User: The target is the tRNA nuclease CdiA C-terminal domain-containing protein from Bacilli.

Target sequence: MKRTAIELEKLATDPAIGFRITEKTKAEREVGLALEALGEVQDISREPSGKADFIDSEGQKWDVKAYQSYLFKSNQNQIAEMIKSIQKSLSEQENVMIDTRGLSKTDFTTLQHFVLAENLSQLVKFWPLS

Starting antibody Fv, with heavy (HC) and light (LC) chains each numbered sequentially: VH: EVQLQQSGAELVKPGASVKLSCTSSGFTYTDYNLQWVKQRPEEGLEWIGRIDIGTGEAKYDPKFQGKATITVDTSSNTAYLQLNSLTSEDTALYYCTRRAPLRGGGKSYWGQGTLVTVSA VL: DIQMTQSPASLSASVGETVTITCRASGNVLNLLSWFQQKQGKSPQLLVYSAEYLGDGVPSRFSGSGSGTQYSLKINSLQPEDFGTYYCQHTVMDPSTFGGGTKLEIK

Computed backbone of the complex, before any changes:
Amino acid sequence: MKRTAIELEKLATDPAIGFRITEKTKAEREVGLALEALGEVQDISREPSGKADFIDSEGQKWDVKAYQSYLFKSNQNQIAEMIKSIQKSLSEQENVMIDTRGLSKTDFTTLQHFVLAENLSQLVKFWPLS
Amino acid sequence: EVQLQQSGAELVKPGASVKLSCTSSGFTYTDYNLQWVKQRPEEGLEWIGRIDIGTGEAKYDPKFQGKATITVDTSSNTAYLQLNSLTSEDTALYYCTRRAPLRGGGKSYWGQGTLVTVSA
Amino acid sequence: DIQMTQSPASLSASVGETVTITCRASGNVLNLLSWFQQKQGKSPQLLVYSAEYLGDGVPSRFSGSGSGTQYSLKINSLQPEDFGTYYCQHTVMDPSTFGGGTKLEIK
Repeated sequence: MKRTAIELEKLATDPAIGFRITEKTKAEREVGLALEALGEVQDISREPSGKADFIDSEGQKWDVKAYQSYLFKSNQNQIAEMIKSIQKSLSEQENVMIDTRGLSKTDFTTLQHFVLAENLSQLVKFWPLS
Repeated sequence: EVQLQQSGAELVKPGASVKLSCTSSGFTYTDYNLQWVKQRPEEGLEWIGRIDIGTGEAKYDPKFQGKATITVDTSSNTAYLQLNSLTSEDTALYYCTRRAPLRGGGKSYWGQGTLVTVSA
Repeated sequence: DIQMTQSPASLSASVGETVTITCRASGNVLNLLSWFQQKQGKSPQLLVYSAEYLGDGVPSRFSGSGSGTQYSLKINSLQPEDFGTYYCQHTVMDPSTFGGGTKLEIK
């Protein structure tokens, strides 16, 4: 699992935007690497077509979703939109990594209940957990 | 193929306890809920509680706190529902159920139900 | 805790009709609402999850809708196999309560 500096840089590039590195794609790399280090995914790389954020060594495609609870005045509609976004990725054969750093405790708990209730824990991963 | 097989019917006296089982096959995950649901004759569905099969953590509707105890034996993929201090109100069909680990869609699996009859 | 109020309690309809069943929650369930069908003597079967998505193998004549505290199940062009009892359930928190049910009978 040890990567060279070039390999680490490549994880922050996004094929969908001309292989640019942005604050968003660096945050995506951080989430992906953290979940890999925890053993939740295996040997991630950038997904070449750019339709998903990562592909793992088992061929599973992953989207990183970073939600911001504070930017939403009402949790009602926006939690429903987060859930719909997750479901859409799953319907497109893409697994989901959720960057929880912008989520309120209430929103995070609601998403965790959703994942548990619908038995999605192998397809939807959260980082960080606390 | 995921299947939920429940233990057989029980005929018990008031005040006794009973322990029902629900054995799963085809499980591929350790972090999912299995739920227990009560249905009295000609009545609706009533959520008793859930258990996370992987961790053993259980949660209950307050109405069943003290009445029901949900446990799991992960080595055999078997969940249990124990009902204590049985009364005629506990006469019901008891289901175990879980959601399939589905991508973009859903299916639920239900056991066949275990009839518990509490009779003096 | 969130209570689910389901209406009507019973409904008579003919094959080919369109019917709508509603669930009202005492608090916001954030579209985490499922619909189940139970035929007499059988275990319940999932029809709709997350308010609007059809379960596997469920015919397209079923549709779910709603948001917040109010949700509906619509059945277009009823078929003989659609008669039975329908339940909603929320899964936004514990306890994950069911509605009281709607018995759909052939007219």

All structures and binding outcomes here are computed predictions, not measurements.

What does HC G104N + LC T91W do?

Advisor: Predicted affinity decreases sharply, so the starting design remains the current lead. LC Thr91 in CDR-L3 rests against target Ala117, while HC Gly104 in CDR-H3 has no lasting contact. The mutant cannot be placed reliably on the target. Tryptophan may be too bulky for the threonine's space, though this pair does not separate the two replacements.

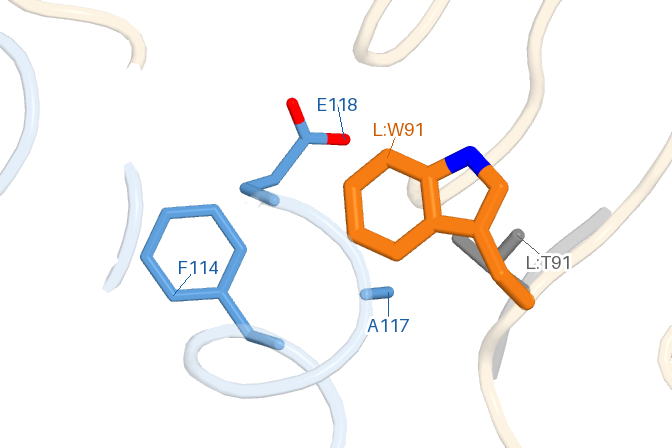
LC T91W beside target Phe114, Ala117 and Glu118, with the old side chain gray, the new one orange and target residues blue. These views use one predicted model apiece and draw its polar contacts as dashes; the text counts only contacts that most of the models share.

User: What about HC R103N + LC N28Y?

Advisor: This mutant is expected to be a far weaker binder and is dropped. HC Arg103 in CDR-H3 hydrogen-bonds to target Gln93 and Asn95 and lies against Gln93 and Leu123, whereas LC Asn28 in CDR-L1 only grazes target Gln76. No dependable binding arrangement emerges afterward. The shorter asparagine plausibly cannot reach arginine's partners, but the tyrosine could also contribute.

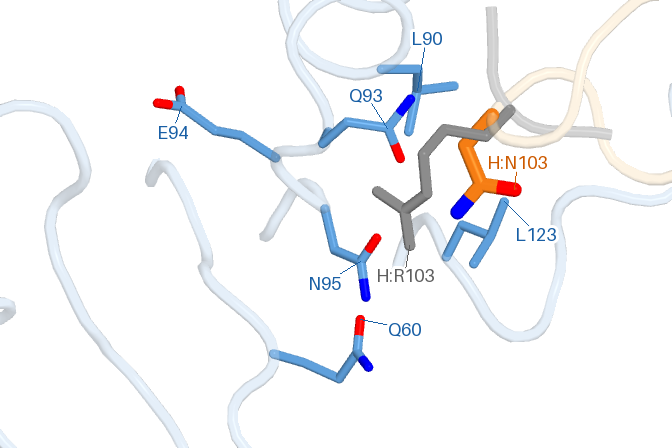
HC R103N with target Gln93, Glu94, Asn95 and Leu123.

User: How does HC Y29F fare?

Advisor: Predicted affinity is essentially unchanged, and the current lead stays. HC Tyr29 in CDR-H1 leans on target Gln122, while phenylalanine, lacking the hydroxyl, keeps no steady contact. That interaction therefore seems to contribute little.

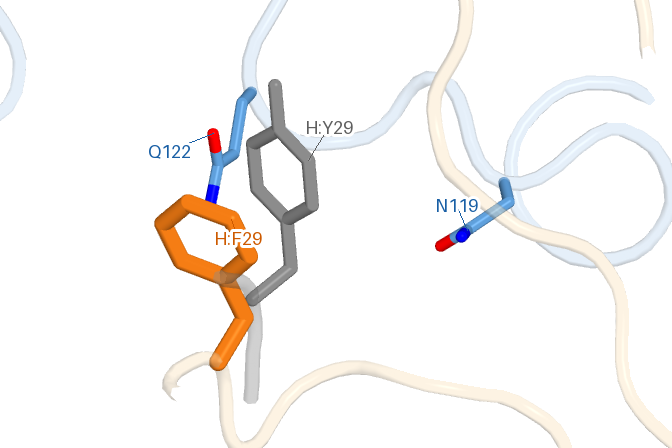
HC Y29F with target Asn119 and Gln122.

User: And HC Y32R + HC G104N?

Advisor: The pair is predicted to stabilize the complex and becomes the current lead. In CDR-H1, HC Tyr32 only brushes target Asn119, but Arg32 forms a backbone hydrogen bond to it. Position 104 has no steady contact before or after. Elsewhere, LC Leu30 gains packing against target Ala80 and Ile83, and HC Tyr29 leaves target Gln122.

The new bond and nonpolar packing may explain the gain, though neither replacement is isolated. Since HC Asn104 is tolerated here, LC T91W looks the likelier cause of the earlier loss.

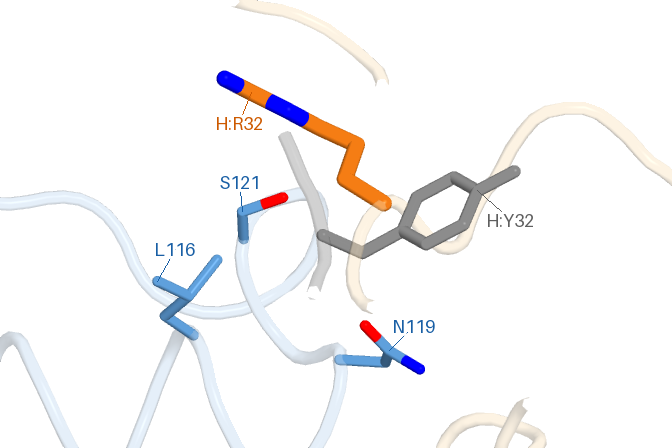
HC Y32R with target Leu116, Asn119 and Ser121.

User: What happens with HC R103K?

Advisor: The mutant is predicted to bind much more weakly, so arginine stays. In the current lead, HC Arg103 packs against target Gln93 and Leu123 and hydrogen-bonds to Asn95 and the Glu94 backbone. With lysine, the antibody has no convincing placement. Because the positive charge is preserved, the site probably depends on arginine's reach and its flat guanidinium group, which can donate hydrogen bonds in several directions.

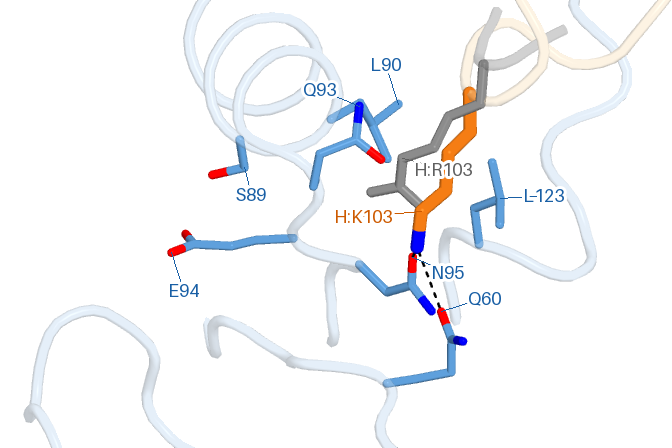
HC R103K with target Gln93, Glu94, Asn95 and Leu123.

User: What about HC R103K + LC S96D?

Advisor: Predicted affinity again decreases steeply, and neither replacement is kept. LC Ser96 in CDR-L3 has only a glancing contact with target His113, and the mutant complex is too uncertain to show what aspartate does. Losing HC Arg103's hydrogen bonds could account for the result, since lysine alone already causes a large drop.

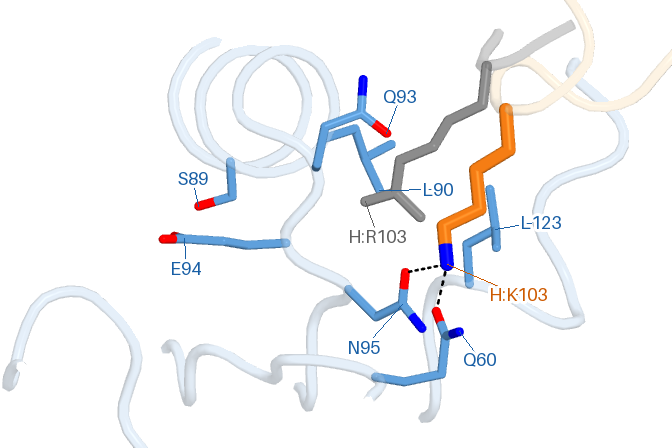
HC R103K amid target Leu90, Gln93, Glu94, Asn95 and Leu123.

User: How does HC D52R + LC T91Y compare?

Advisor: It is predicted to destabilize the complex severely, leaving the current lead in place. HC Asp52 in CDR-H2 scarcely reaches target Leu116. LC Thr91 now makes a backbone hydrogen bond to target His113 and also hydrogen-bonds to Glu118. The mutant yields no trustworthy pose. Both mutants with a large aromatic at LC 91 fare poorly, which suggests crowding, although the charge reversal at HC 52 may also matter.

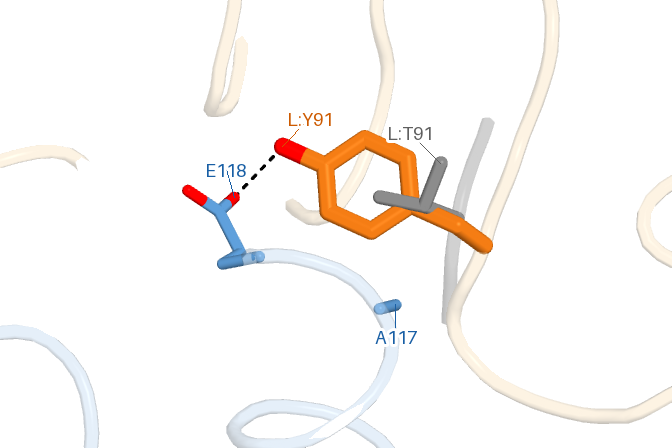
LC T91Y with target Ala117 and Glu118.

User: What does HC G54S + HC L102M give?

Advisor: Predicted affinity increases, and both replacements join the current lead. Position 54 in CDR-H2 has no stable target contact as glycine or serine. In CDR-H3, HC Leu102 sits against target Leu90 and Leu120, whereas Met102 meets target Gln87 instead. Flexible, unbranched methionine may fit this helical surface more easily, but the exchange of contacts does not clearly explain the gain, and serine may share the credit.

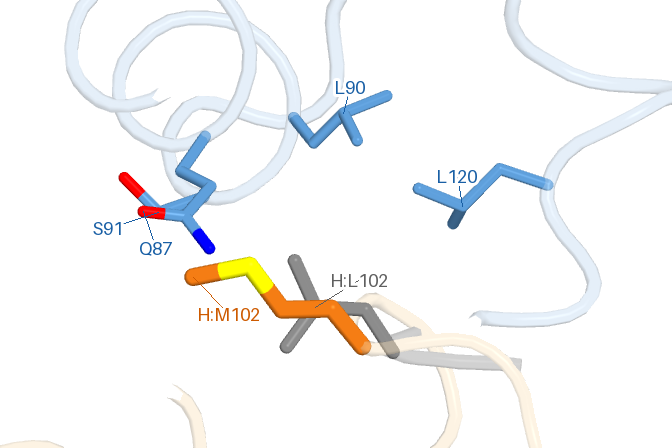
HC L102M with target Gln87, Leu90, Ser91 and Leu120.

User: And LC N31Y?

Advisor: The mutant is expected to bind about as well as the current lead and is not adopted. LC Asn31 in CDR-L1 just skims target Lys84. Tyrosine lies against both Ala80 and Lys84, and HC Met102 picks up target Ser91. Added contact evidently need not raise predicted affinity.

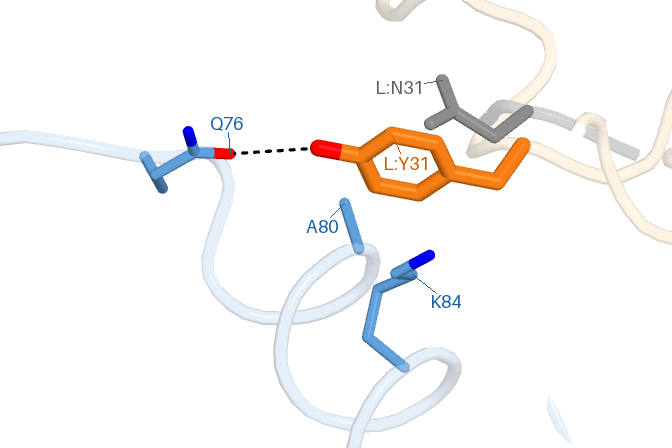
LC N31Y with target Gln76, Ala80 and Lys84.

User: What is the effect of HC I53T?

Advisor: This mutant is predicted to bind more tightly and becomes the current lead. Neither isoleucine nor threonine at this CDR-H2 position touches the target steadily, so contacts do not explain the result. A smaller, more polar side chain might act indirectly through the loop's shape.

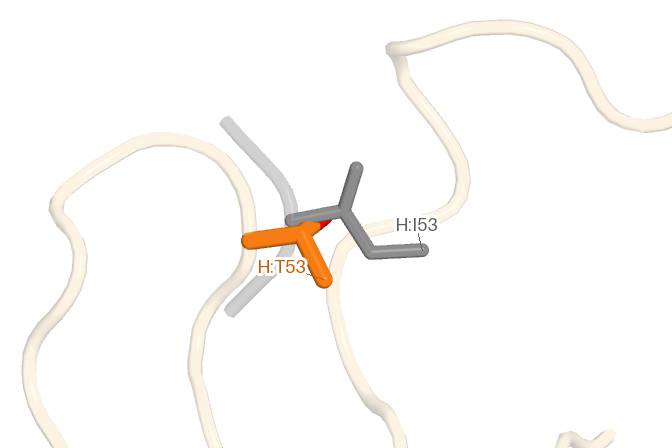
HC I53T, with no target residue close enough to be drawn.

User: How about HC G106M?

Advisor: A stronger binder is expected, and the replacement is carried forward. HC Gly106 in CDR-H3 has no persistent contact, while methionine lies against target Glu118. Other contacts appear too: HC Arg32 meets target Leu116, HC Pro101 meets target Leu120, and HC Asn33 hydrogen-bonds to the backbone of target Ala117.

In exchange, HC Met102 leaves target Gln87, and HC Arg103 loses its packing against target Gln93 and its bond to the Glu94 backbone. The added side chain may settle the antibody more snugly around target residues 116 to 120.

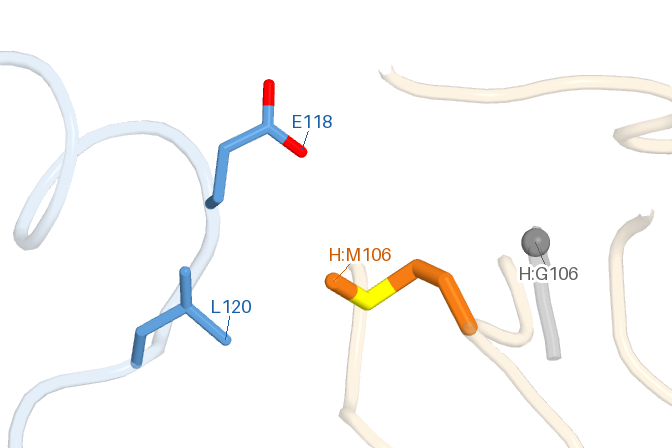
HC G106M with target Glu118 and Leu120.

User: What does HC R32Y + LC G55A do?

Advisor: Predicted affinity decreases, so the current lead stands. HC Arg32 packs against target Leu116 and makes a backbone hydrogen bond to Asn119, whereas the restored tyrosine merely grazes Asn119. LC position 55 in CDR-L2 has no steady contact either way. This agrees with the earlier gain in suggesting that arginine suits HC 32, although both comparisons include another replacement.

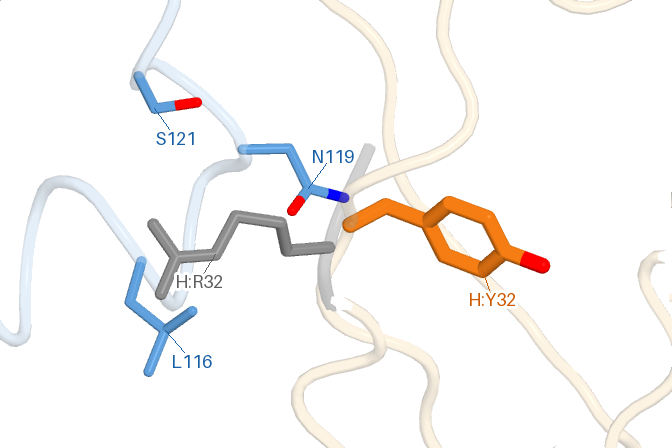
HC R32Y with target Leu116, Asn119 and Ser121.

User: And HC R99S + HC M106R?

Advisor: The pair is predicted to bind more weakly and is set aside. HC Arg99 in CDR-H3 packs against target Glu118 and forms a salt bridge with it. Serine loses both interactions but retains the backbone hydrogen bond to target Asn119. HC Arg106 preserves methionine's packing against Glu118, adding a salt bridge and a hydrogen bond to that residue's backbone. Meanwhile, LC Ser50 loses its packing against target Gln87. Supplying the positive charge from another position apparently does not make up for the original arrangement.

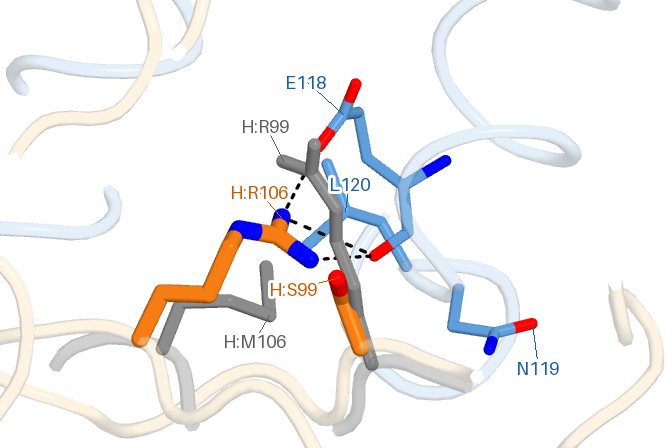
HC R99S + HC M106R with target Glu118, Asn119 and Leu120.

User: How does HC P101G + LC N28D fare?

Advisor: It is predicted to destabilize the complex greatly and is not kept. HC Pro101 in CDR-H3 nestles against target Leu120 and Leu123, and glycine trades that packing for a backbone-to-backbone hydrogen bond with target Glu118. LC Asn28 hydrogen-bonds to target Gln76 in the current lead, but aspartate hardly touches it.

HC Arg103 also shifts, losing its backbone bond to target Gln93 while packing against that residue and bonding to Gln60 and Asn95. Packing is lost between HC Arg32 and target Leu116, and between LC Ser50 and target Gln87. A looser loop with less nonpolar contact is a plausible cause, though aspartate may contribute.

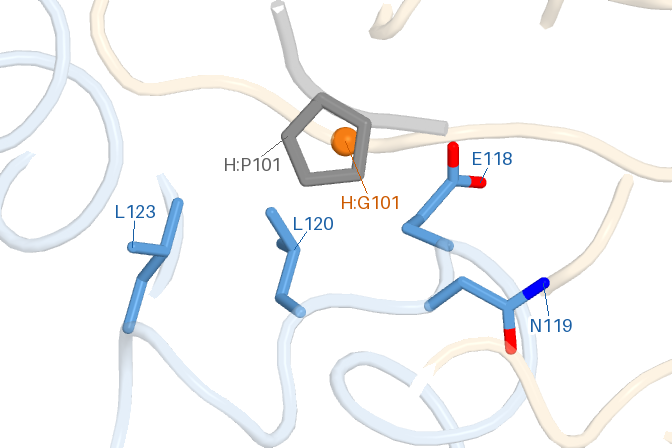
HC P101G with target Glu118, Asn119, Leu120 and Leu123.

User: What about HC P101L + LC D94S?

Advisor: This is expected to be a much weaker binder, so the current lead is unchanged. HC Leu101 keeps proline's contacts with target Leu120 and Leu123 and adds Leu90. LC position 94 in CDR-L3 only brushes target His113 as either residue. Again, HC Arg32 stops packing against target Leu116, as does LC Ser50 against target Gln87. With the glycine mutant, this suggests that proline's rigid ring matters beyond its nonpolar contact, although neither replacement is tested alone.

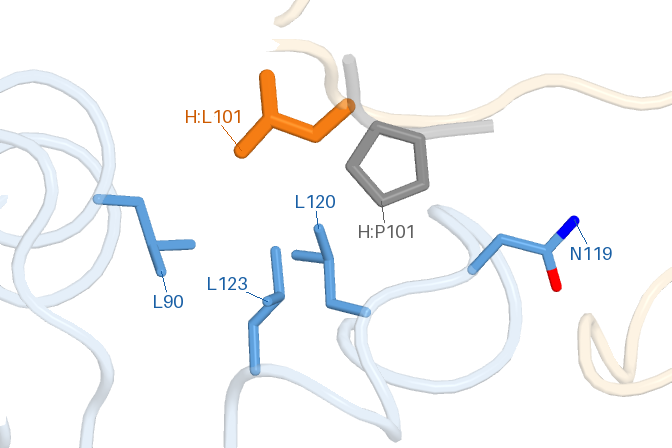
HC P101L with target Leu90, Asn119, Leu120 and Leu123.

User: Which design is best overall, and what does this target want from a binder?

Advisor: The best carries HC Y32R + HC I53T + HC G54S + HC L102M + HC G104N + HC G106M, with the LC unchanged. It is predicted to bind far more tightly than the start, with a confidently modelled interface.

Its sequence: VH: EVQLQQSGAELVKPGASVKLSCTSSGFTYTDRNLQWVKQRPEEGLEWIGRIDTSTGEAKYDPKFQGKATITVDTSSNTAYLQLNSLTSEDTALYYCTRRAPMRNGMKSYWGQGTLVTVSA VL: DIQMTQSPASLSASVGETVTITCRASGNVLNLLSWFQQKQGKSPQLLVYSAEYLGDGVPSRFSGSGSGTQYSLKINSLQPEDFGTYYCQHTVMDPSTFGGGTKLEIK

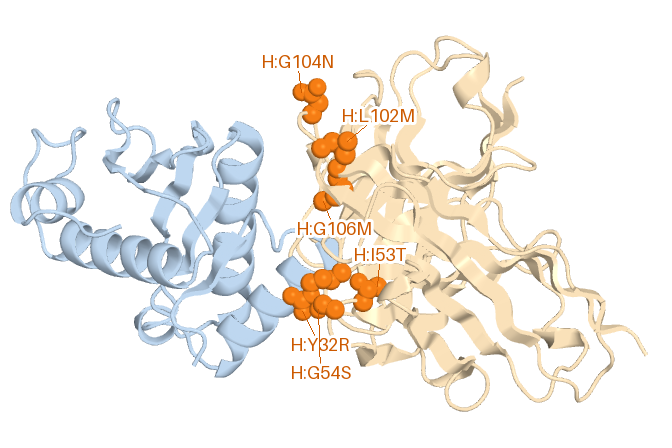
The whole final complex, with the target pale blue, the binder pale orange and side chains that differ from the start as orange spheres.

The predictions favor a close HC fit around target residues 116 to 123. HC Arg99 supplies a salt bridge to target Glu118, with nonpolar HC Met106 packed against the same residue. HC Arg32, Asn33 and Arg99 make backbone hydrogen bonds to target Asn119, and rigid HC Pro101 covers target Leu120 and Leu123. HC 103 favors arginine, even though it retains only a backbone bond to target Gln93 in this design.

On the LC, nonpolar Leu30 and Leu32 cover target Ile79, Ala80, Ile83 and Phe114, while aromatic LC Tyr53 rests against target Gln87 and Ser91. Small, polar LC Asn28, Ser50 and Thr91 hydrogen-bond to target Gln76, Gln87 and Glu118, respectively.

The clearest replacement to avoid is lysine at HC 103. Paired replacements also argue against asparagine there, large aromatics at LC 91, tyrosine at HC 32, losing HC Pro101, and moving the arginine from HC 99 to 106. Overall, the predictions favor preserving this fit over simply adding contacts or conserving charge.